# A nanobody against a UbiC transcription regulator-associated domain

An arginine on a target loop stood out at this site, because several nanobody side chains met it at once. Nearby lay an exposed β-strand and several acidic residues. The target was a UbiC transcription regulator-associated domain-containing protein from Actinomycetes. All structures and binding effects here were predicted by computation, and none was measured.

Target sequence: MLRVTRVRLVEAEPIAIERLELPAALMPGLRPADMETGNFYQLLRERHDIHVAEATQTLEPSVTDPEQADLLDVPPYFPIMCVERTTQDTAGRTIEHARSVYRGDRYRITSKLHFDHTSG

Starting nanobody: QVQLVESGGGLVQAGGSLRLACIASGRASGLLLNAWFRQAPGKEREFVAAIDRIGEETYYGESVKGRFTISRDNAKNTVYLQMNRLKPEDTAVYFCAASNDSWFDPTYPEDYRFWGQGTQVTVSS

A model of the two together, with the target as the first chain:
Amino acid sequence: MLRVTRVRLVEAEPIAIERLELPAALMPGLRPADMETGNFYQLLRERHDIHVAEATQTLEPSVTDPEQADLLDVPPYFPIMCVERTTQDTAGRTIEHARSVYRGDRYRITSKLHFDHTSG
Amino acid sequence: QVQLVESGGGLVQAGGSLRLACIASGRASGLLLNAWFRQAPGKEREFVAAIDRIGEETYYGESVKGRFTISRDNAKNTVYLQMNRLKPEDTAVYFCAASNDSWFDPTYPEDYRFWGQGTQVTVSS
């Protein structure tokens, strides 16, 4: 099991702490750059023939503990959003456990809701 | 903006000691992995040591294990490399490096985002 921790920076400002656990045997040769936002699951499909099937994600507001406050350079008990995700492939294998903490003032979820009208 | 500045290099006789310092300025709070690399003339950059803020782990290249010690002073945003029992083979420019990633193999220079300018260490026989 491969463990990676990343402090995500925007213009040198820390905005998130990301902790990932990955099955290294399924995805040999991974480098830090491979896990940049927007490309990781495509890379798994193309390079390792891993096809993501589903993920469960939980979001929970909280406040920083001392280590998080220090890493994010924020005051104690600063608002954060805790995001936990577990992802499985089409074979039922867990391919990612991710636990992330975002500054509460730098995290937004936008959902588009569709409401079907069924006649008949 | 993070800047890294090395100090403590110089000329020393074989068997002697030097202590290098790497001082981080700017927003250094997000740096998780700090390392030293060295480069002798005509050679590729070689991993020397790393210290991981997560778990407080230290790593050493085989050629320096037992002789060099890496340490960190968080209050001063400074990483030190204590170099004991120096040999002529340790002669090189020493670079400090840092990353906002904690990665399972700290030995690849291309995985580090921030670099100092280097400090010369010369060990005479």

Numbering runs sequentially along each chain, without an antibody scheme. Every edit was made in the binder, and each step was compared with the baseline, the best design up to that point.

## The charged contacts

Step 1 made R53→G + D111→E. In CDR2, R53 had formed a salt bridge with target D70 and leaned on L71, while D111 in CDR3 had paired with target R31 and touched P32. The design scored far below the baseline. No reliable pose emerged, perhaps because one salt bridge was deleted while the other's carboxylate was displaced.

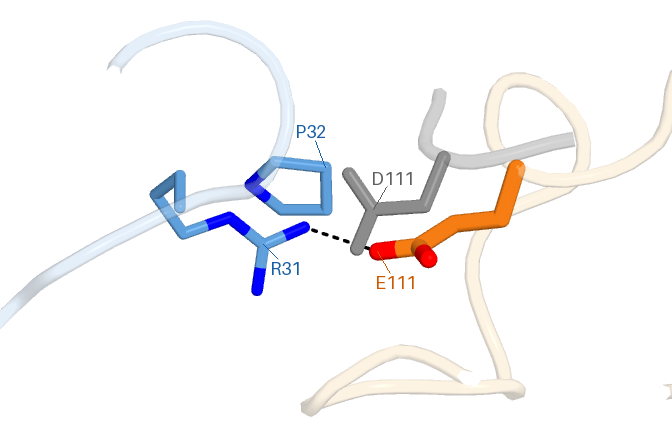
D111→E beside target R31 and P32, with the old side chain gray, the new one orange and target residues blue. Dashes in these pictures mark polar contacts in a single prediction; the text counts only contacts that most of the models share.

Step 2 made S29→N + R113→K. S29 in CDR1 had only grazed target P14, D70, L71 and D73, and R113 in CDR3 had paired with target E36. Predicted affinity increased, and both edits entered the baseline. N29 hydrogen-bonded to D70, including its backbone, and rested against L71 and D73, while K113 kept the salt bridge. The amide's longer reach may have helped, though neither edit was tested alone.

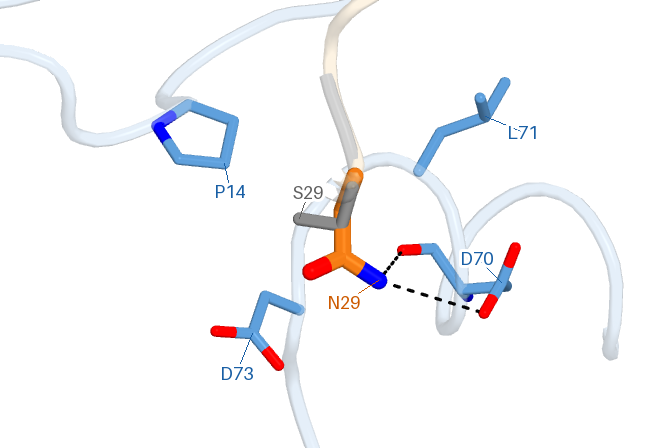
S29→N among target P14, D70, L71 and D73.

## The exposed strand and its flanks

Step 3 made N100→Y + S102→L in CDR3. These residues had formed backbone-to-backbone hydrogen bonds with target V7 and T5, respectively, and N100 had also touched L9 and made a second bond to the V7 backbone. Predicted affinity was essentially unchanged, so the baseline stayed. The second bond vanished but both main-chain pairings survived, suggesting that this stretch relied mostly on its backbone.

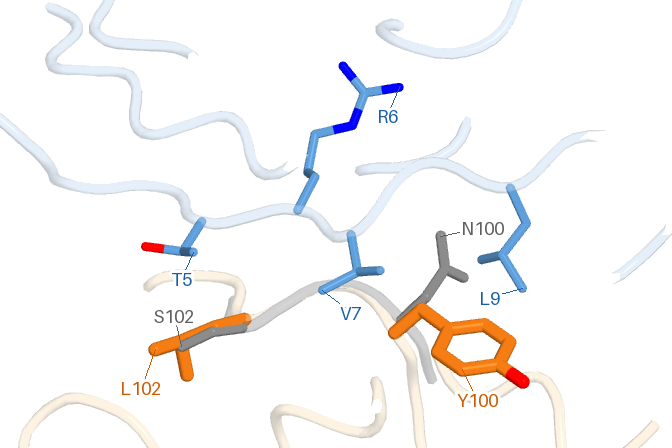
N100→Y + S102→L along target T5, R6, V7 and L9.

Step 4, R53→I + K113→H, replaced the salt-bridge partners of target D70 and E36. It was computed to be strongly unfavorable. Neither new residue held a steady contact, and N100 lost its second bond to V7. Isoleucine and a mostly neutral histidine were probably poor substitutes for long cations facing acids.

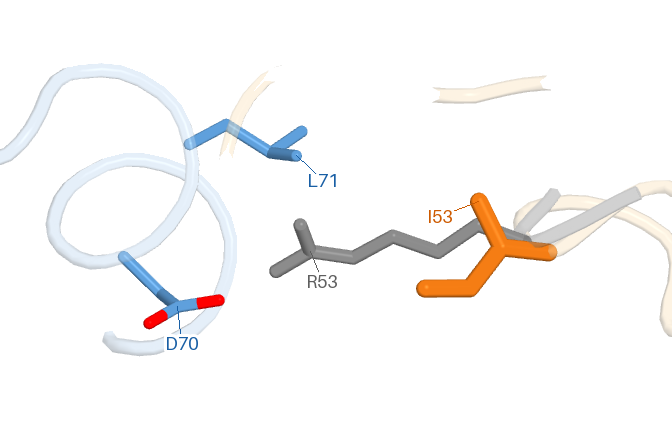
R53→I near target D70 and L71.

Step 5 made N29→L + L32→N in CDR1. N29 had hydrogen-bonded to target D70, and L32 had nestled against target T5, R6, V7 and L71. This variant was expected to be a much weaker binder and had no dependable pose. The exchange plausibly mismatched both sites, offering a hydrocarbon to an acid and an amide to a largely nonpolar patch.

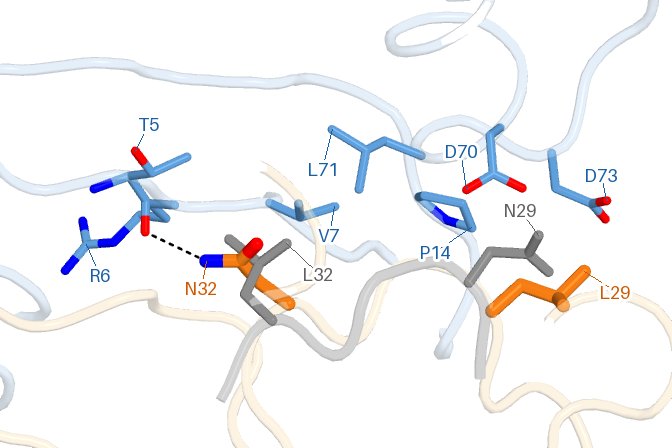
N29→L + L32→N with target T5, R6, V7, D70 and L71.

Step 6 made W103→Y + Y108→N in CDR3. W103 had spread across target V4, L30, R31, P32 and M35, and Y108 had lain against R31. Predicted affinity decreased. Y103 touched L2 and hydrogen-bonded to the L30 backbone, while N108 scarcely reached R31. The smaller side chains probably buried less of this surface.

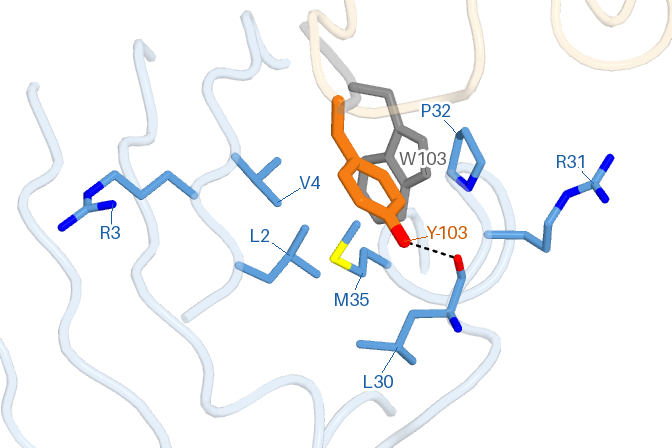
W103→Y amid target L2, V4, L30, R31, P32 and M35.

Step 7, R53→Y + N100→V, changed the residues bonded to target D70 and V7. The result scored well below the baseline. Y53 hydrogen-bonded to D70 and still touched L71, but offered no charge. V100 only brushed the strand and lost the backbone pairing, so damage at either site could have been responsible.

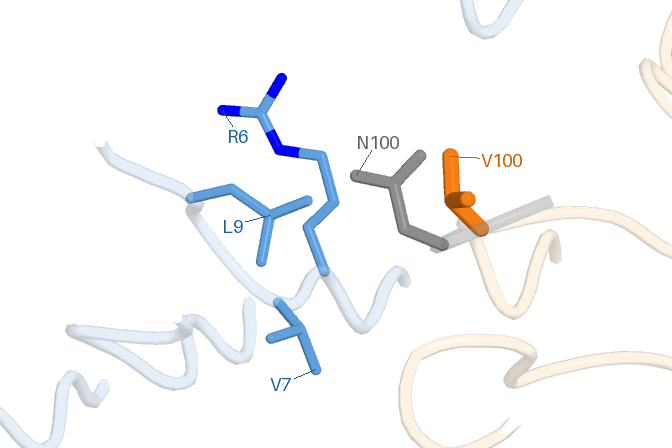
N100→V beside target R6, V7 and L9.

## CDR1 and the loop arginine

Step 8 made R27→Y + R53→L. R27 in CDR1 had formed salt bridges with target E13 and D73, though it sat near the like charge of target R103, and R53 had paired with D70. The edits were expected to reduce affinity. Y27 settled against V7, L9 and P14 and bonded to the L71 backbone, while L53 found no lasting partner. The new packing apparently did not repay the lost salt bridges.

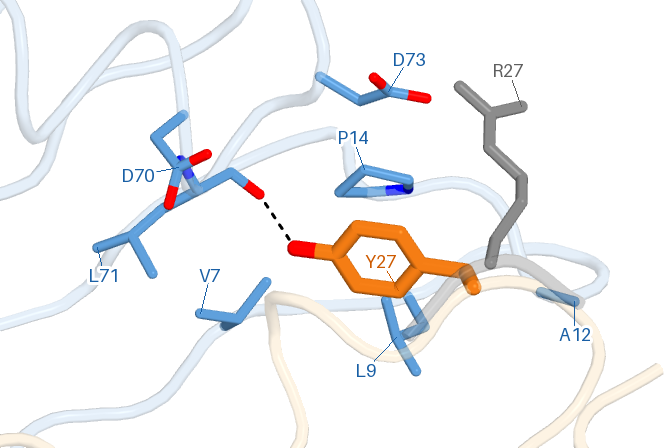
R27→Y among target V7, L9, P14, L71 and D73.

Step 9, R27→H + W103→Y, altered the arginine between target E13 and D73 and the tryptophan covering the patch around target P32. The pair was computed to be unfavorable. H27 touched A12, E13 and P14 and hydrogen-bonded to D73, but Y103 retained only V4. Tyrosine had now twice failed to cover the tryptophan's footprint, a likely part of the cost.

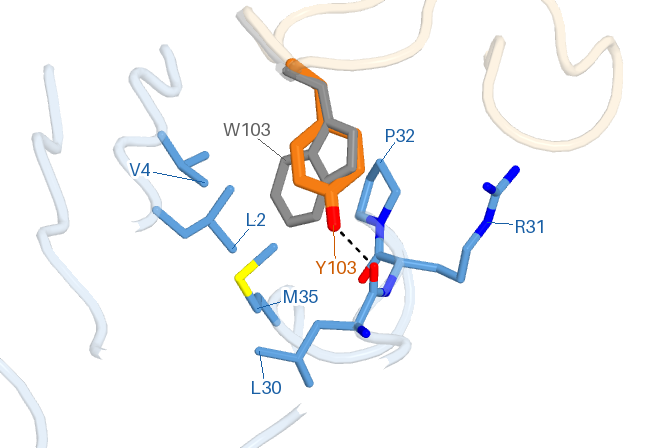
W103→Y facing target V4, L30, R31, P32 and M35.

Step 10 made R27→K + D111→F, replacing the partner of target E13 and D73 and the acid paired with target R31. Predicted affinity fell sharply. K27 kept only the E13 salt bridge, F111 touched only P32, and binder Y108 came away from R31. Losing two contacts to that arginine may have mattered more than the conservative lysine edit.

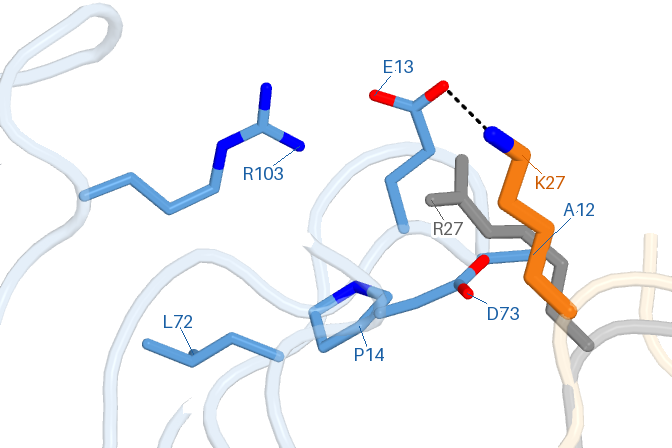
R27→K near target E13, D73 and R103.

## Along the strand

Step 11 made N100→H + S102→P, at the residues whose backbones had paired with target V7 and T5. The design scored far below the baseline, and its pose could not be placed with confidence. Proline lacks a backbone NH and restricts the chain, so it probably disrupted the pairing.

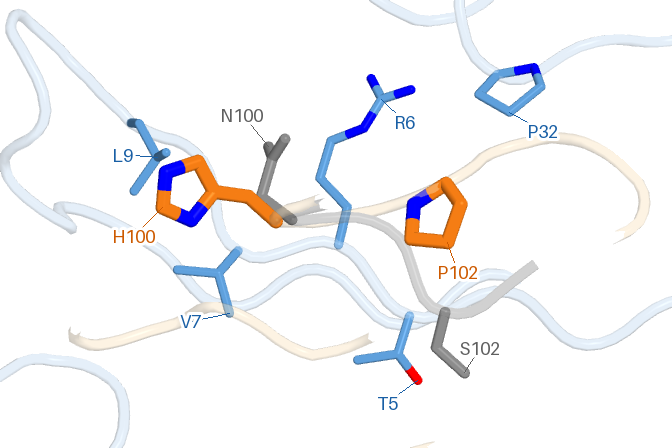
N100→H + S102→P laid onto the earlier design's pose, beside target T5, R6, V7 and L9.

Step 12 made L32→W + D111→E. L32 had sat between the target strand and L71, and D111 had paired with target R31. The combination was computed to be highly unfavorable, again with no trustworthy pose. Tryptophan may have been too bulky, although glutamate at 111 had also been present in the steep decline of step 1.

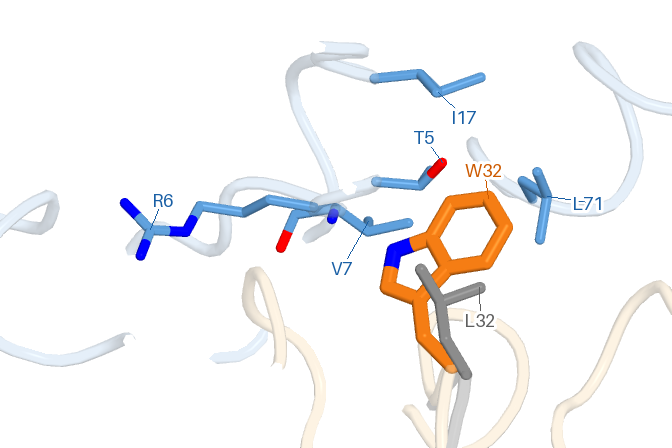
L32→W laid onto the earlier design's pose, among target T5, R6, V7, I17 and L71.

Step 13 made L32→Q + D101→S. L32 had touched target T5, R6, V7 and L71, while D101 in CDR3 had paired with target R6, touched P32 and lain near the like charge of E36. A weaker binder was expected. Q32 kept only T5 and V7, and S101 touched R6 without a salt bridge. Gains elsewhere, including a salt bridge from binder R53 to target E67, apparently did not offset the thinner packing.

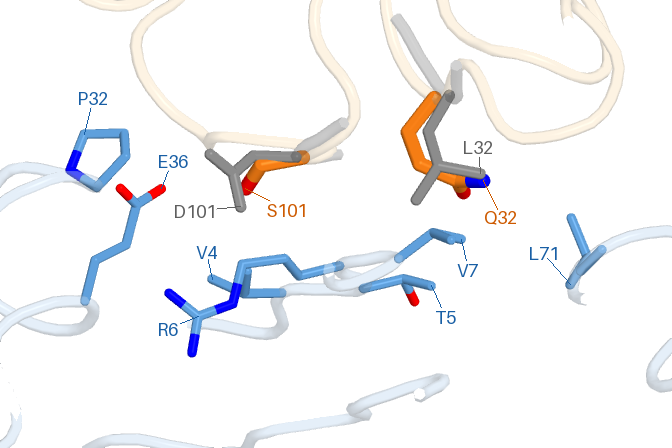
L32→Q + D101→S with target T5, R6, V7, E36 and L71.

Step 14, N100→L + D111→P, changed the residues bonded to target V7 and R31. Predicted affinity decreased. L100 preserved the backbone pairing and L9 contact, much as tyrosine had in the neutral step 3. P111 touched P32 but could not pair with R31, which made it the likelier cause.

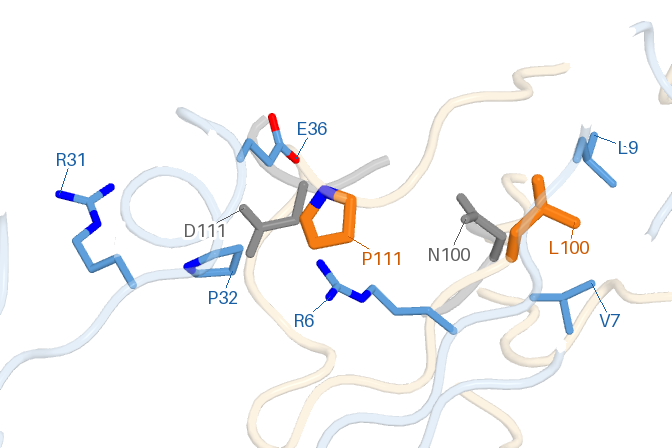
N100→L + D111→P with target V7, L9, R31 and P32.

## The acidic flank and the strand edge

Step 15 made R27→L + R53→T, replacing the arginines that had faced target E13, D73 and D70. It scored below the baseline. L27 lay against L9, A12 and P14, and T53 made no stable contact. As in step 8, nonpolar packing seemed insufficient to replace the charge pairs.

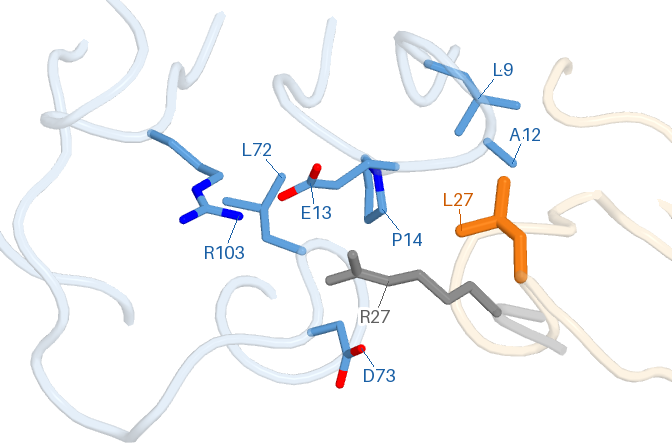
L27, from R27→L, near target L9, A12, E13, P14 and D73.

Step 16 made N100→H + S102→A, at the positions paired with target V7 and T5. These edits were expected to enhance affinity and were carried forward. Both backbone pairings held, H100 touched L9, and binder W103 gained a hydrogen bond to the target L30 backbone. The contacts did not clearly explain the gain. Because this design differed from step 11 only at 102, however, it tied that collapse to proline.

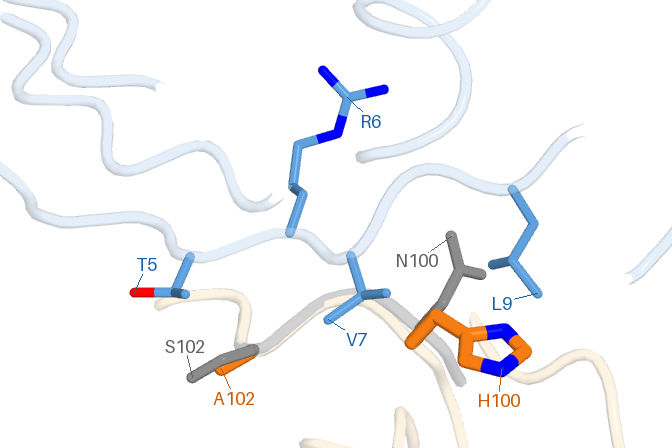
N100→H + S102→A along target T5, R6, V7 and L9.

Step 17 made I54→Y + D111→G. I54 in CDR2 had rested on target T5, and D111 had held target R31 and touched P32. Predicted affinity dropped steeply. Y54 hydrogen-bonded to E67 instead, G111 had no persistent contact, and W103 lost its new bond. Giving up the R31 salt bridge was again a plausible cause.

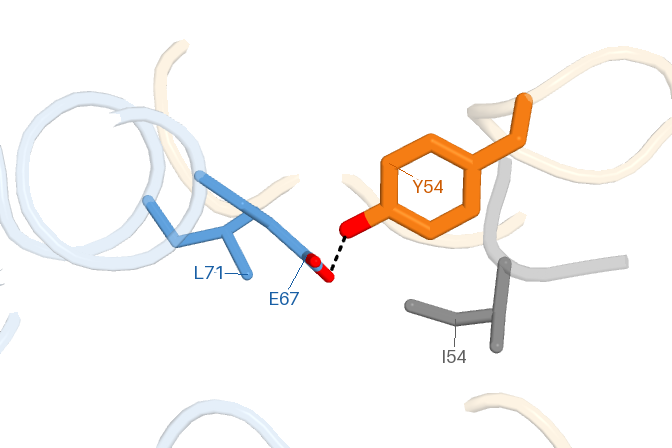
I54→Y near target E67 and L71, with the old binder laid onto the new pose.

Step 18 made G30→S + D101→I. G30 in CDR1 had hardly met target V7 and L71, and D101 had paired with target R6 while lying near E36. The design scored above the baseline and replaced it. S30 touched V7 and hydrogen-bonded to the L71 backbone, and I101 lay against R6. The added bond and relief of repulsion from E36 may have outweighed losing the salt bridge and the bonds from binder N29 and W103 to the target backbone.

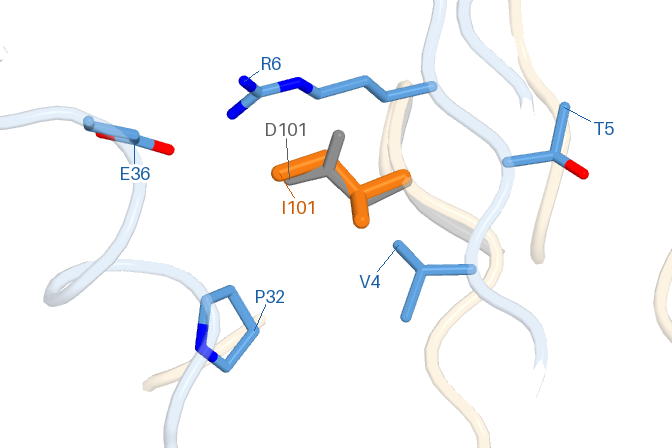
D101→I beside target V4, T5, R6, P32 and E36.

## What the target wants

The best design came from step 18 and carried S29→N + G30→S + N100→H + D101→I + S102→A + R113→K. It scored far above the start, with a confidently predicted interface.

Final nanobody: QVQLVESGGGLVQAGGSLRLACIASGRANSLLLNAWFRQAPGKEREFVAAIDRIGEETYYGESVKGRFTISRDNAKNTVYLQMNRLKPEDTAVYFCAASHIAWFDPTYPEDYKFWGQGTQVTVSS

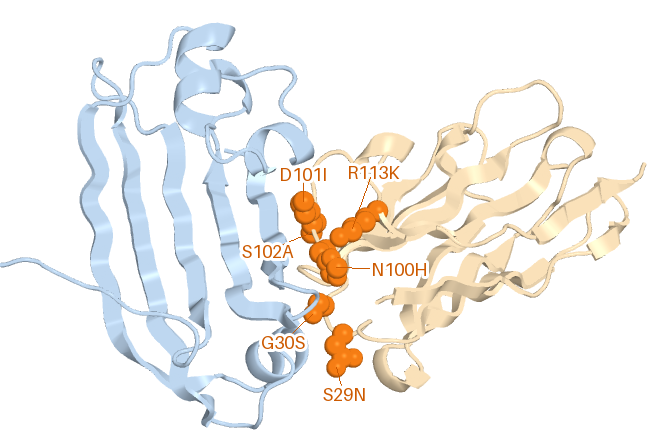
The final complex, with the target pale blue, the binder pale orange and side chains that differ from the start as orange spheres.

The predictions favored a CDR3 that paired its backbone with target T5 and V7, best with histidine at binder position 100 and alanine at 102. They also favored nonpolar cover: binder L32 between the strand and L71, I54 on T5, W103 across V4, L30, R31, P32 and M35, and F104 on L2 and V4. Small polar side chains at 29 and 30 suited target D70 and the L71 backbone.

Two salt bridges stood out, binder R53 with target D70 and binder D111 with target R31, the latter flanked by binder Y108. Every design that replaced R53 or D111 scored lower, although each carried a second edit. Arginine was also preferred at 27, under the same caveat, but in the final model it held target A12, E13 and P14 without a salt bridge. The salt bridges from binder 101 and 113 were absent from that model too.

Beyond preserving R53 and D111, the predictions favored avoiding proline at 102 and, less certainly, valine at 100, a polar or oversized residue at 32, and a smaller ring at 103.